# Mutating a minibinder against a Pseudopedobacter SEC-C motif domain protein

The target is a SEC-C motif domain protein from Pseudopedobacter.

Target sequence: MCPCGSNLDYSLCCMPYHQAKKIAESPLLLMKSRYSAYVMADADYILKTTAPTKVKLYRKGDILKWANSSKWLKLEILYSGEQTVEFKAHYFNEKMQLQIHHERSNFQLLNGKWYYFDADFF

Starting binder: QLSALEMLEEMIEWYIIIYERRRLRRQNNDDDDDDDDDDDDDDDDEDDEEDFQMLMNMVQYFNAQGFTLTAKQVIRLYLLIRRAKRHRQ

In silico complex, binder last:
């Protein structure tokens, strides 16, 4: 089953986005595909879907460190708007402590493609 | 949604990964830090305390998801942790 919480296999859900065979048509779809990319430790997809004006703020090594040091448990969508998605990602850290990453993400549509722009963290 | 059994299997797999990382880190430190005979006893006590805390975190997570682990299930978790340690020796 796909990590994003759909009832589809990864190969029928998020894998086409990671393989550049499909482009996410909404902030919600993009956010779900990015969460699955963290679960799969696909840092290139995270960087490629981050807004060009923001991508230099992120390092591939930092993305991989968080992805690989976390046992991702579930994605909980709290709100989905036209340009925003608020969610909780539940994971265990390397000490088996439950962590909840609560984020309200903002997205931009640039040349027909959605990109992650910035976020508020709670 | 994962079943309780599937969540248990995922947690055991993560524990094995963490345990192997701690073991490899200790091997590297032995190359640098070779001066104390008491480290073995302290390391064993520290590993047992960490294993106990990890077991408690797993139980706490299961309870937060609406599952209540039976005594048999808790004992099974403990035995799997002990087996993983013996297998890696």
């Amino acid at each position: 089953m796909c990590p994003c919480g759909s009832n589809l296999d990864y190969s029928l859900c998020c894998m086409p986005y990671h393989q550049a065979k499909k482009i996410a048509e909404s902030p919600l779809l993009l956010m779900k595909s990015r969460y699955s990319a963290y679960v799969m430790a696909d840092a290139d997809y995270i960087l490629k879907t981050t807004a060009p004006t923001k991508v230099k703020l992120y390092r591939k090594g930092d993305i991989l460190k968080w992805a690989n040091s976390s046992k991702w448990l579930k994605l909980e969508i709290l709100y989905s708007g036209e340009q925003t998605v608020e969610f909780k990602a539940h994971y265990f850290n390397e000490k088996m402590q439950l962590q909840i990453h609560h984020e309200r993400s903002n997205f931009q549509l640039l040349n027909g493609k959605w990109y992650y722009f910035d976020a508020d963290f709670f | 949604q994962l079943s309780a059994l599937e969540m248990l299997e995922e947690m055991i797999e993560w524990y094995i990964i963490i345990y192997e990382r701690r073991r490899l880190r200790r091997q590297n430190n032995d190359d640098d830090d070779d001066d104390d005979d008491d480290d073995d006893d302290d390391d064993d006590d520290e590993d047992d305390e960490e294993d106990f805390q990890m077991l408690m975190n797993m139980v706490q997570y299961f309870n937060a998801q609406g599952f209540t682990l039976t005594a048999k299930q808790v004992i099974r978790l403990y035995l799997l942790i002990r087996r993983a340690k013996r297998h890696r020796q």

All structures and binding outcomes here are computed predictions, with no laboratory measurement behind them.

## E10→R/Q65→M

The predicted interaction between the target and the E10→R/Q65→M variant is essentially unaffected. On the binder's first helix, E10 forms a salt bridge with the target's K71, and on its second, Q65 grazes the target's K74. Arginine would put like charges together, but the variant cannot be placed reliably, so contacts do not explain the tolerance. The starting binder remains the working design.

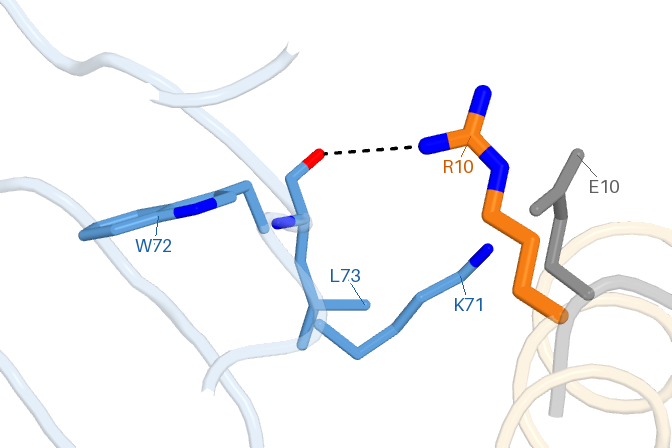
E10→R near target K71, W72 and L73, with the old side chain gray, the new one orange and target residues blue. Dashes in these pictures mark polar contacts in a single prediction; only those that persist from model to model count as bonds in the text.

## Y61→W

With Y61→W, predicted binding stays about level. The tyrosine, on helix 2, rests on a hydrophobic patch formed by target L73, F92 and L98. Tryptophan keeps L73 and F92 but leaves L98. Binder R22 gains a hydrogen bond to the target's E94 backbone, while E10, M11 and W14 each give up some contact. These changes may cancel, and the mutation is not kept.

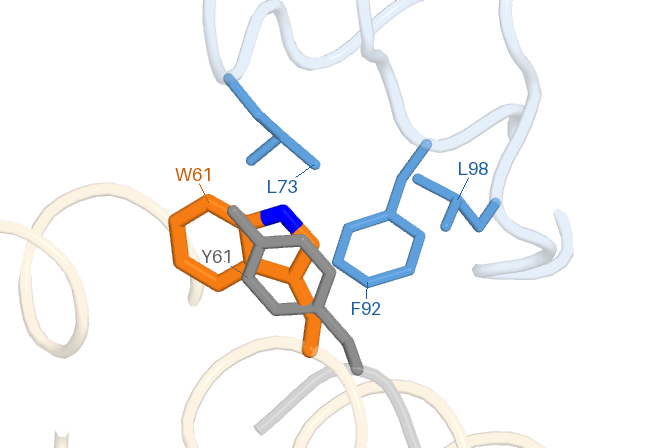
Y61→W beside target L73, F92 and L98.

## W14→L/M58→F

Binding under W14→L/M58→F is predicted to be impaired. Binder W14 spreads across target S69, S70, K71, E94 and M96 and hydrogen-bonds to the N93 backbone, while binder M58 touches M96. The variant's position is uncertain. Leucine may cover too little surface, or phenylalanine may crowd M96; both are dropped.

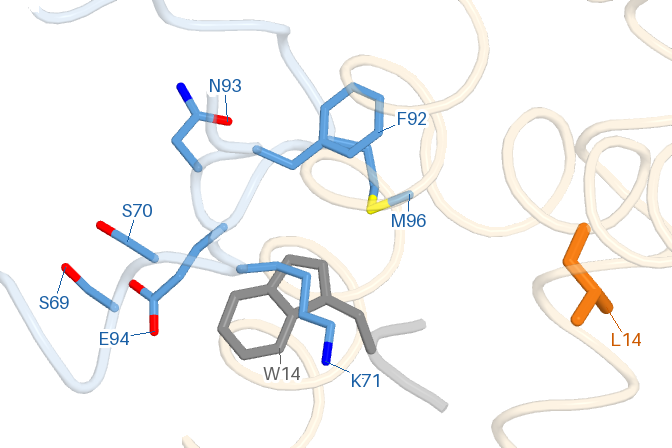
W14→L, laid onto the earlier pose, with target S69–K71, F92–E94 and M96.

## N57→P/Y61→R

Relative to the working design, N57→P/Y61→R is expected to make the binder less potent. Binder N57 hydrogen-bonds to the backbone of target K95 and M96. Proline cannot donate those bonds and tends to break helices, while arginine brings charge to the hydrophobic patch under Y61. Either could be responsible, and no dependable pose emerges. Neither is kept.

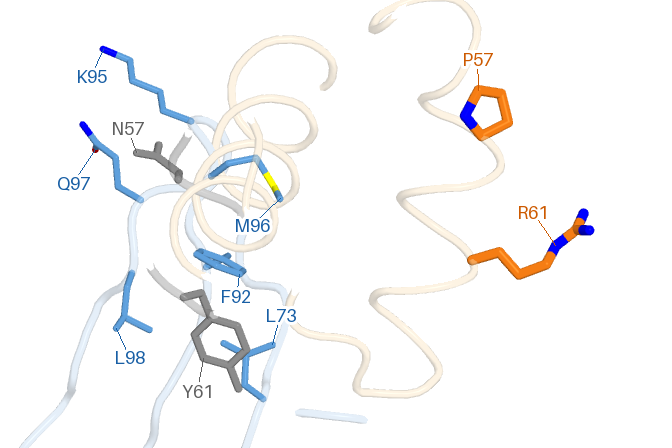
N57→P/Y61→R, laid onto the earlier pose, with target L73, F92 and K95–L98.

## I18→T

I18→T leaves the binder neither more nor less potent in the prediction. On helix 1, I18 leans on target E94 and M96. Threonine is smaller and more polar, and its contacts are unresolved. The level result suggests that isoleucine is not essential here, but the working design retains it.

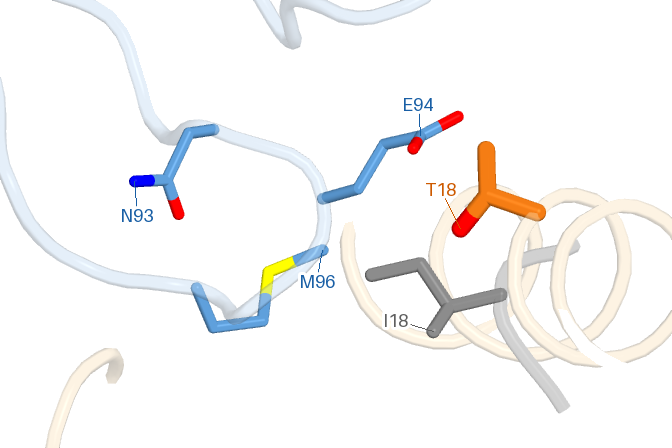
I18→T near target N93, E94 and M96.

## M54→E

The modelled interaction between the target and the M54→E variant suffers. On helix 2, M54 lies against target M96. The variant has no trustworthy placement, but glutamate plausibly pays for bringing a charge next to that nonpolar side chain, with the target's acidic E94 also nearby. It is discarded.

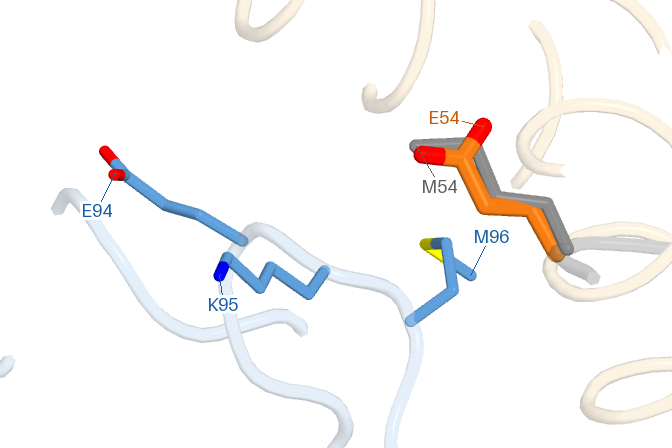
M54→E beside target E94, K95 and M96.

## M58→W/Y61→W

For M58→W/Y61→W, computed binding worsens. The original residues meet target M96 and the L73/F92/L98 patch, respectively, and the new arrangement is unclear. Since Y61→W alone is tolerated, the likely trouble is bulk at 58, or two large rings about a helical turn apart. The pair is set aside.

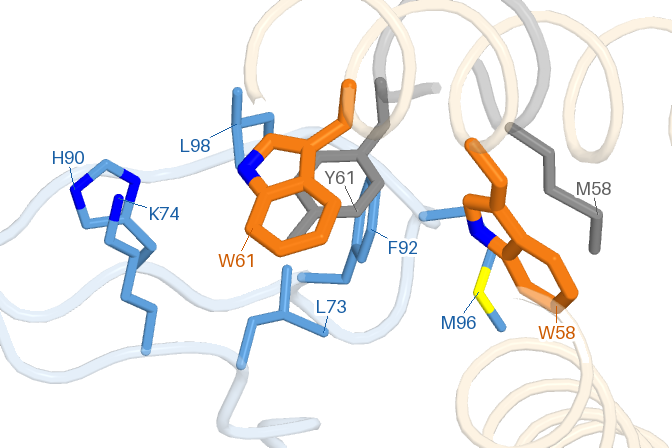
M58→W/Y61→W among target L73, K74, H90, F92, M96 and L98.

## M54→A

Predicted binding to the target under M54→A is greatly improved. Alanine still touches target M96, and binder Y15 now reaches M96 too, while binder R22 settles against E94. The binder loses E10's packing on K71, M11's on M96 and W14's hydrogen bond to N93.

A small, uncharged side chain may let the helices seat better around M96, which would also fit glutamate's poor showing here. This variant becomes the working design.

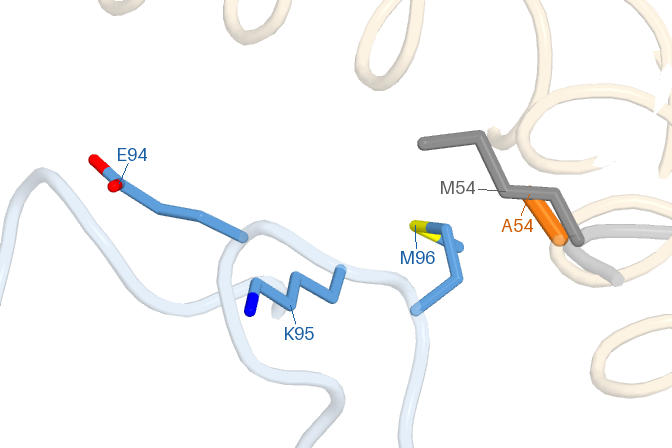
M54→A beside target E94, K95 and M96.

## M11→L/A54→E

M11→L/A54→E is expected to render the binder far less potent than the working design. Binder M11 sits on target L73 and F92, and A54 on M96; the variant finds no convincing position. Glutamate at 54 is already unfavorable alone, making it the likelier culprit, though leucine may contribute. Both are dropped.

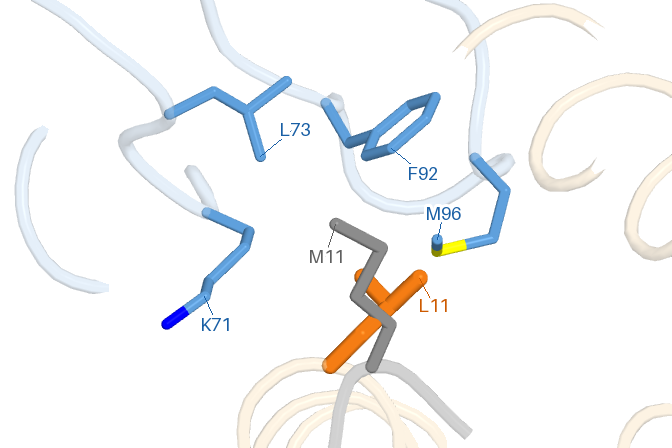
M11→L near target K71, L73, F92 and M96.

## W14→E/R22→Q

W14→E/R22→Q renders the modelled binder much less potent. It replaces the broad ring lying between target S69–K71 and E94/M96 with an acid, and removes the arginine resting on E94. The new contacts are unknown, but lost ring packing and repulsion from E94 are plausible costs. The working design stands.

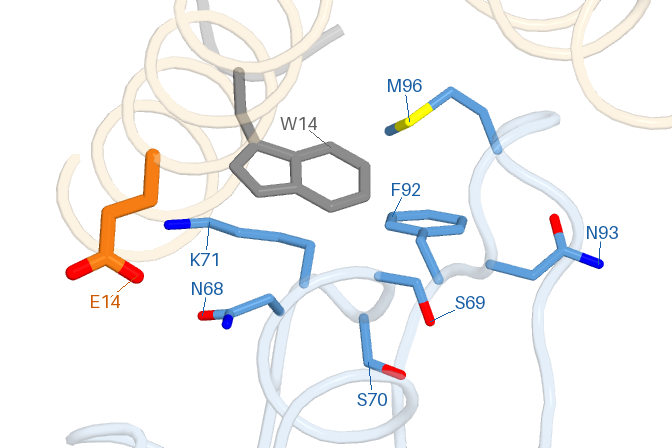
W14→E, laid onto the earlier pose, with target N68–K71, F92, N93 and M96.

## M11→I/R21→K/R22→T/Y61→L

The predicted interaction with the M11→I/R21→K/R22→T/Y61→L variant suffers badly. Binder M11 and Y61 share target L73 and F92, R21 hydrogen-bonds to the N68 backbone, and R22 touches E94. Each replacement has less reach, which may loosen both helices. Without a reliable pose or separate variants, blame cannot be assigned, and none is kept.

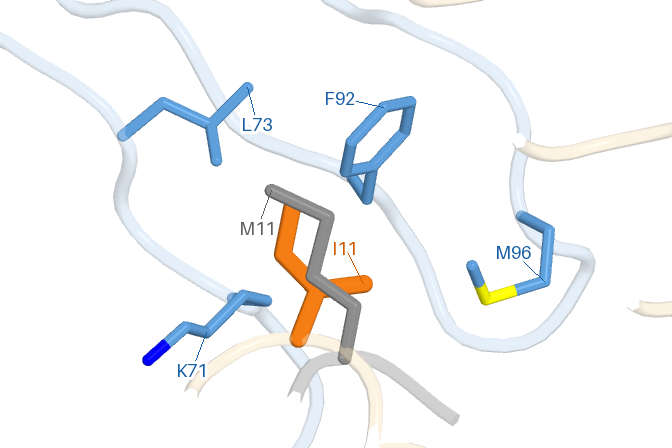
M11→I near target K71, L73, F92 and M96.

## E10→F/Y61→H

In the case of E10→F/Y61→H, expected binding falls sharply. F10 trades the salt bridge with target K71 for packing on K71 and L73. H61 keeps F92 and L98 but loses L73. Binder N57 shifts its backbone hydrogen bond from M96 to K95, and R22 leaves E94.

M11 regains M96 and W14 its bond to N93, yet these gains apparently cannot offset the lost charge pair or the smaller, more polar ring at 61. The variant is dropped.

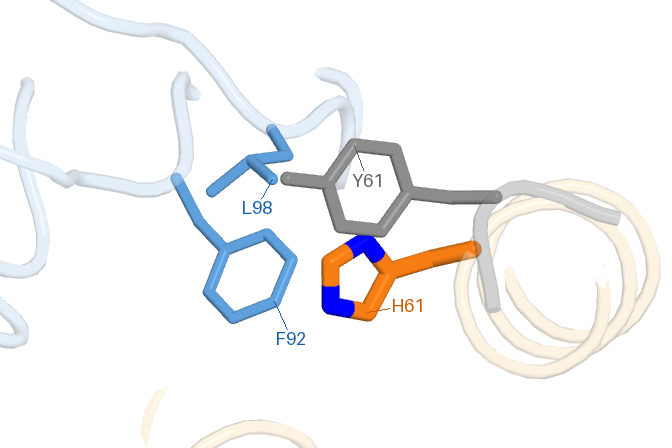
Y61→H beside target F92 and L98, with the old binder laid onto the new pose.

## W14→F

Computed binding under W14→F is severely impaired. Phenylalanine is aromatic but smaller than the tryptophan spanning target S69–K71, E94 and M96, and the variant's placement is uncertain. With the present neighbors, the smaller ring may be too little to hold helix 1 in place. W14 stays for now.

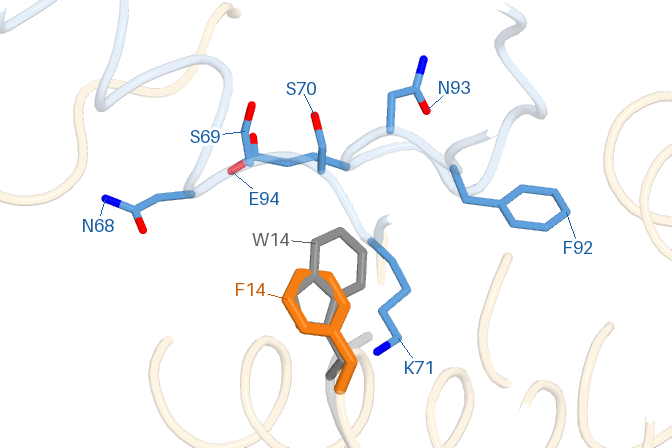
W14→F among target N68–K71 and F92–E94.

## I18→M/Y61→W

I18→M/Y61→W is predicted to render the binder more potent than the working design. M18 contacts target E94, as isoleucine does, and W61 covers L73 and F92 without L98. No new partner explains the gain, though flexible methionine and a broader ring may fit more snugly. Y61→W is neutral in the starting binder but untested alone alongside A54, so the credit is shared. Both mutations enter the working design.

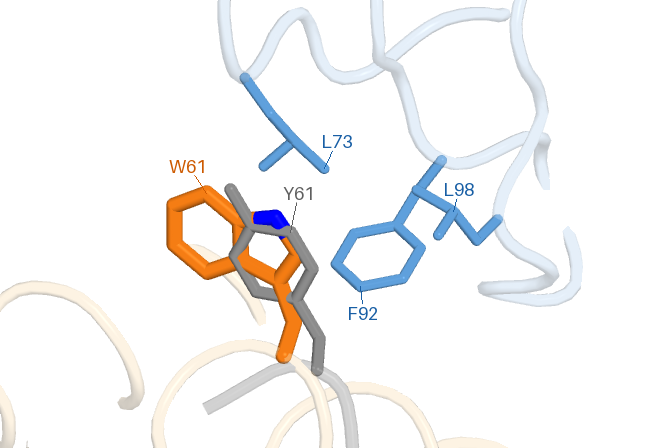
Y61→W beside target L73, F92 and L98.

## M7→Q/W14→F/Q65→E/L77→S

The modelled interaction with the M7→Q/W14→F/Q65→E/L77→S variant benefits. E65 forms a salt bridge with target K74, where glutamine has no lasting contact. F14 keeps tryptophan's packing partners: S69, S70, K71, N93, E94 and M96. Binder positions 7 (helix 1) and 77 (helix 3) become polar and make no consistent target contact before or after.

Given the earlier cost of W14→F alone, its effect evidently depends on context. The new salt bridge, or M18 and W61, may supply the support it needs, but no variant separates these possibilities. All four mutations are carried forward.

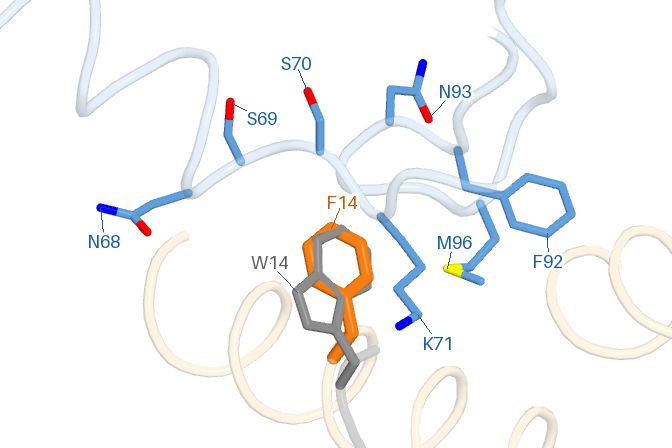
W14→F among target N68–K71, F92, N93 and M96.

## F14→Y/Y15→V

With F14→Y/Y15→V, predicted binding drops steeply. Y14 adds hydrogen bonds to the backbone of target S69, F92 and N93 but stops packing on E94. V15 still touches M96, while binder M11 loses both K71 and M96. The hydroxyl or the smaller valine may shift helix 1, showing that extra hydrogen bonds need not make a better design. Neither mutation is kept.

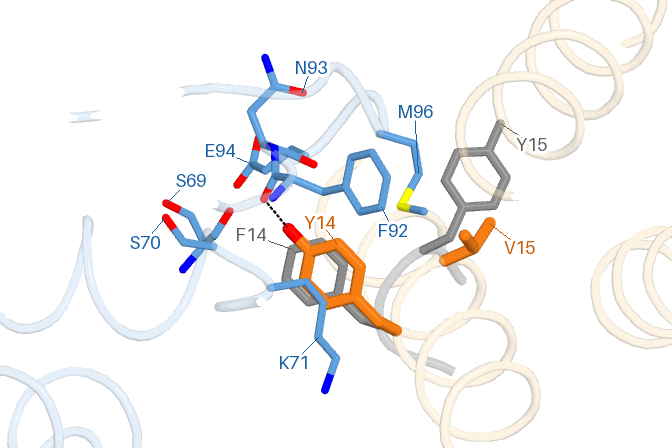
F14→Y/Y15→V with target S69–K71, F92–E94 and M96.

## D31→P/A64→S

Binding under D31→P/A64→S is predicted to be preserved. Binder position 31 lies in a loop and 64 on helix 2. Neither engages the target steadily with the old or new side chain, which probably explains the indifference. The working design is unchanged.

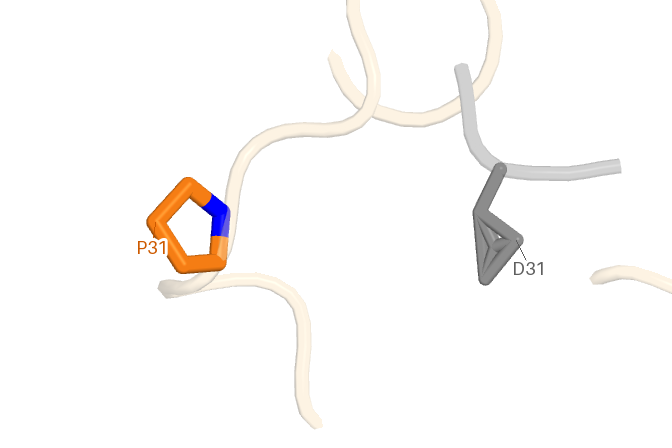
D31→P, with the old binder laid onto the new pose and no target residue close enough to draw.

## The final design

The best design overall carries M7→Q/W14→F/I18→M/M54→A/Y61→W/Q65→E/L77→S. It is predicted to bind far better than the starting binder, with a confidently modelled interface.

Final binder: QLSALEQLEEMIEFYIIMYERRRLRRQNNDDDDDDDDDDDDDDDDEDDEEDFQALMNMVQWFNAEGFTLTAKQVIRSYLLIRRAKRHRQ

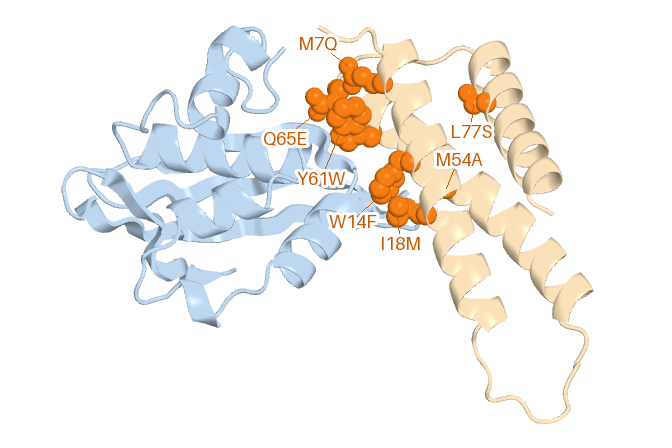
The final complex, with the target pale blue, the binder pale orange and side chains that differ from the start as orange spheres.

## What the target wants from a binder

The predictions favor a largely nonpolar cradle around target M96, formed by binder M11, F14, Y15, A54 and M58, with N57 hydrogen-bonding to the M96 backbone. Small alanine at 54 gives the clearest single gain. Position 14 suits an aromatic ring against S69–K71 and N93/E94, with phenylalanine succeeding only alongside other changes. Position 61 suits a large aromatic over L73, F92 and L98.

Around this core, the favored design pairs binder E10 with target K71, E65 with K74 and R25 with E94, while M18 packs on S69 and E94.

The predictions argue against glutamate at 54. More tentatively, since these occur only in combinations, they disfavor non-aromatic residues or tyrosine at 14, proline at 57, bulky rings at 58, and arginine, leucine or histidine at 61.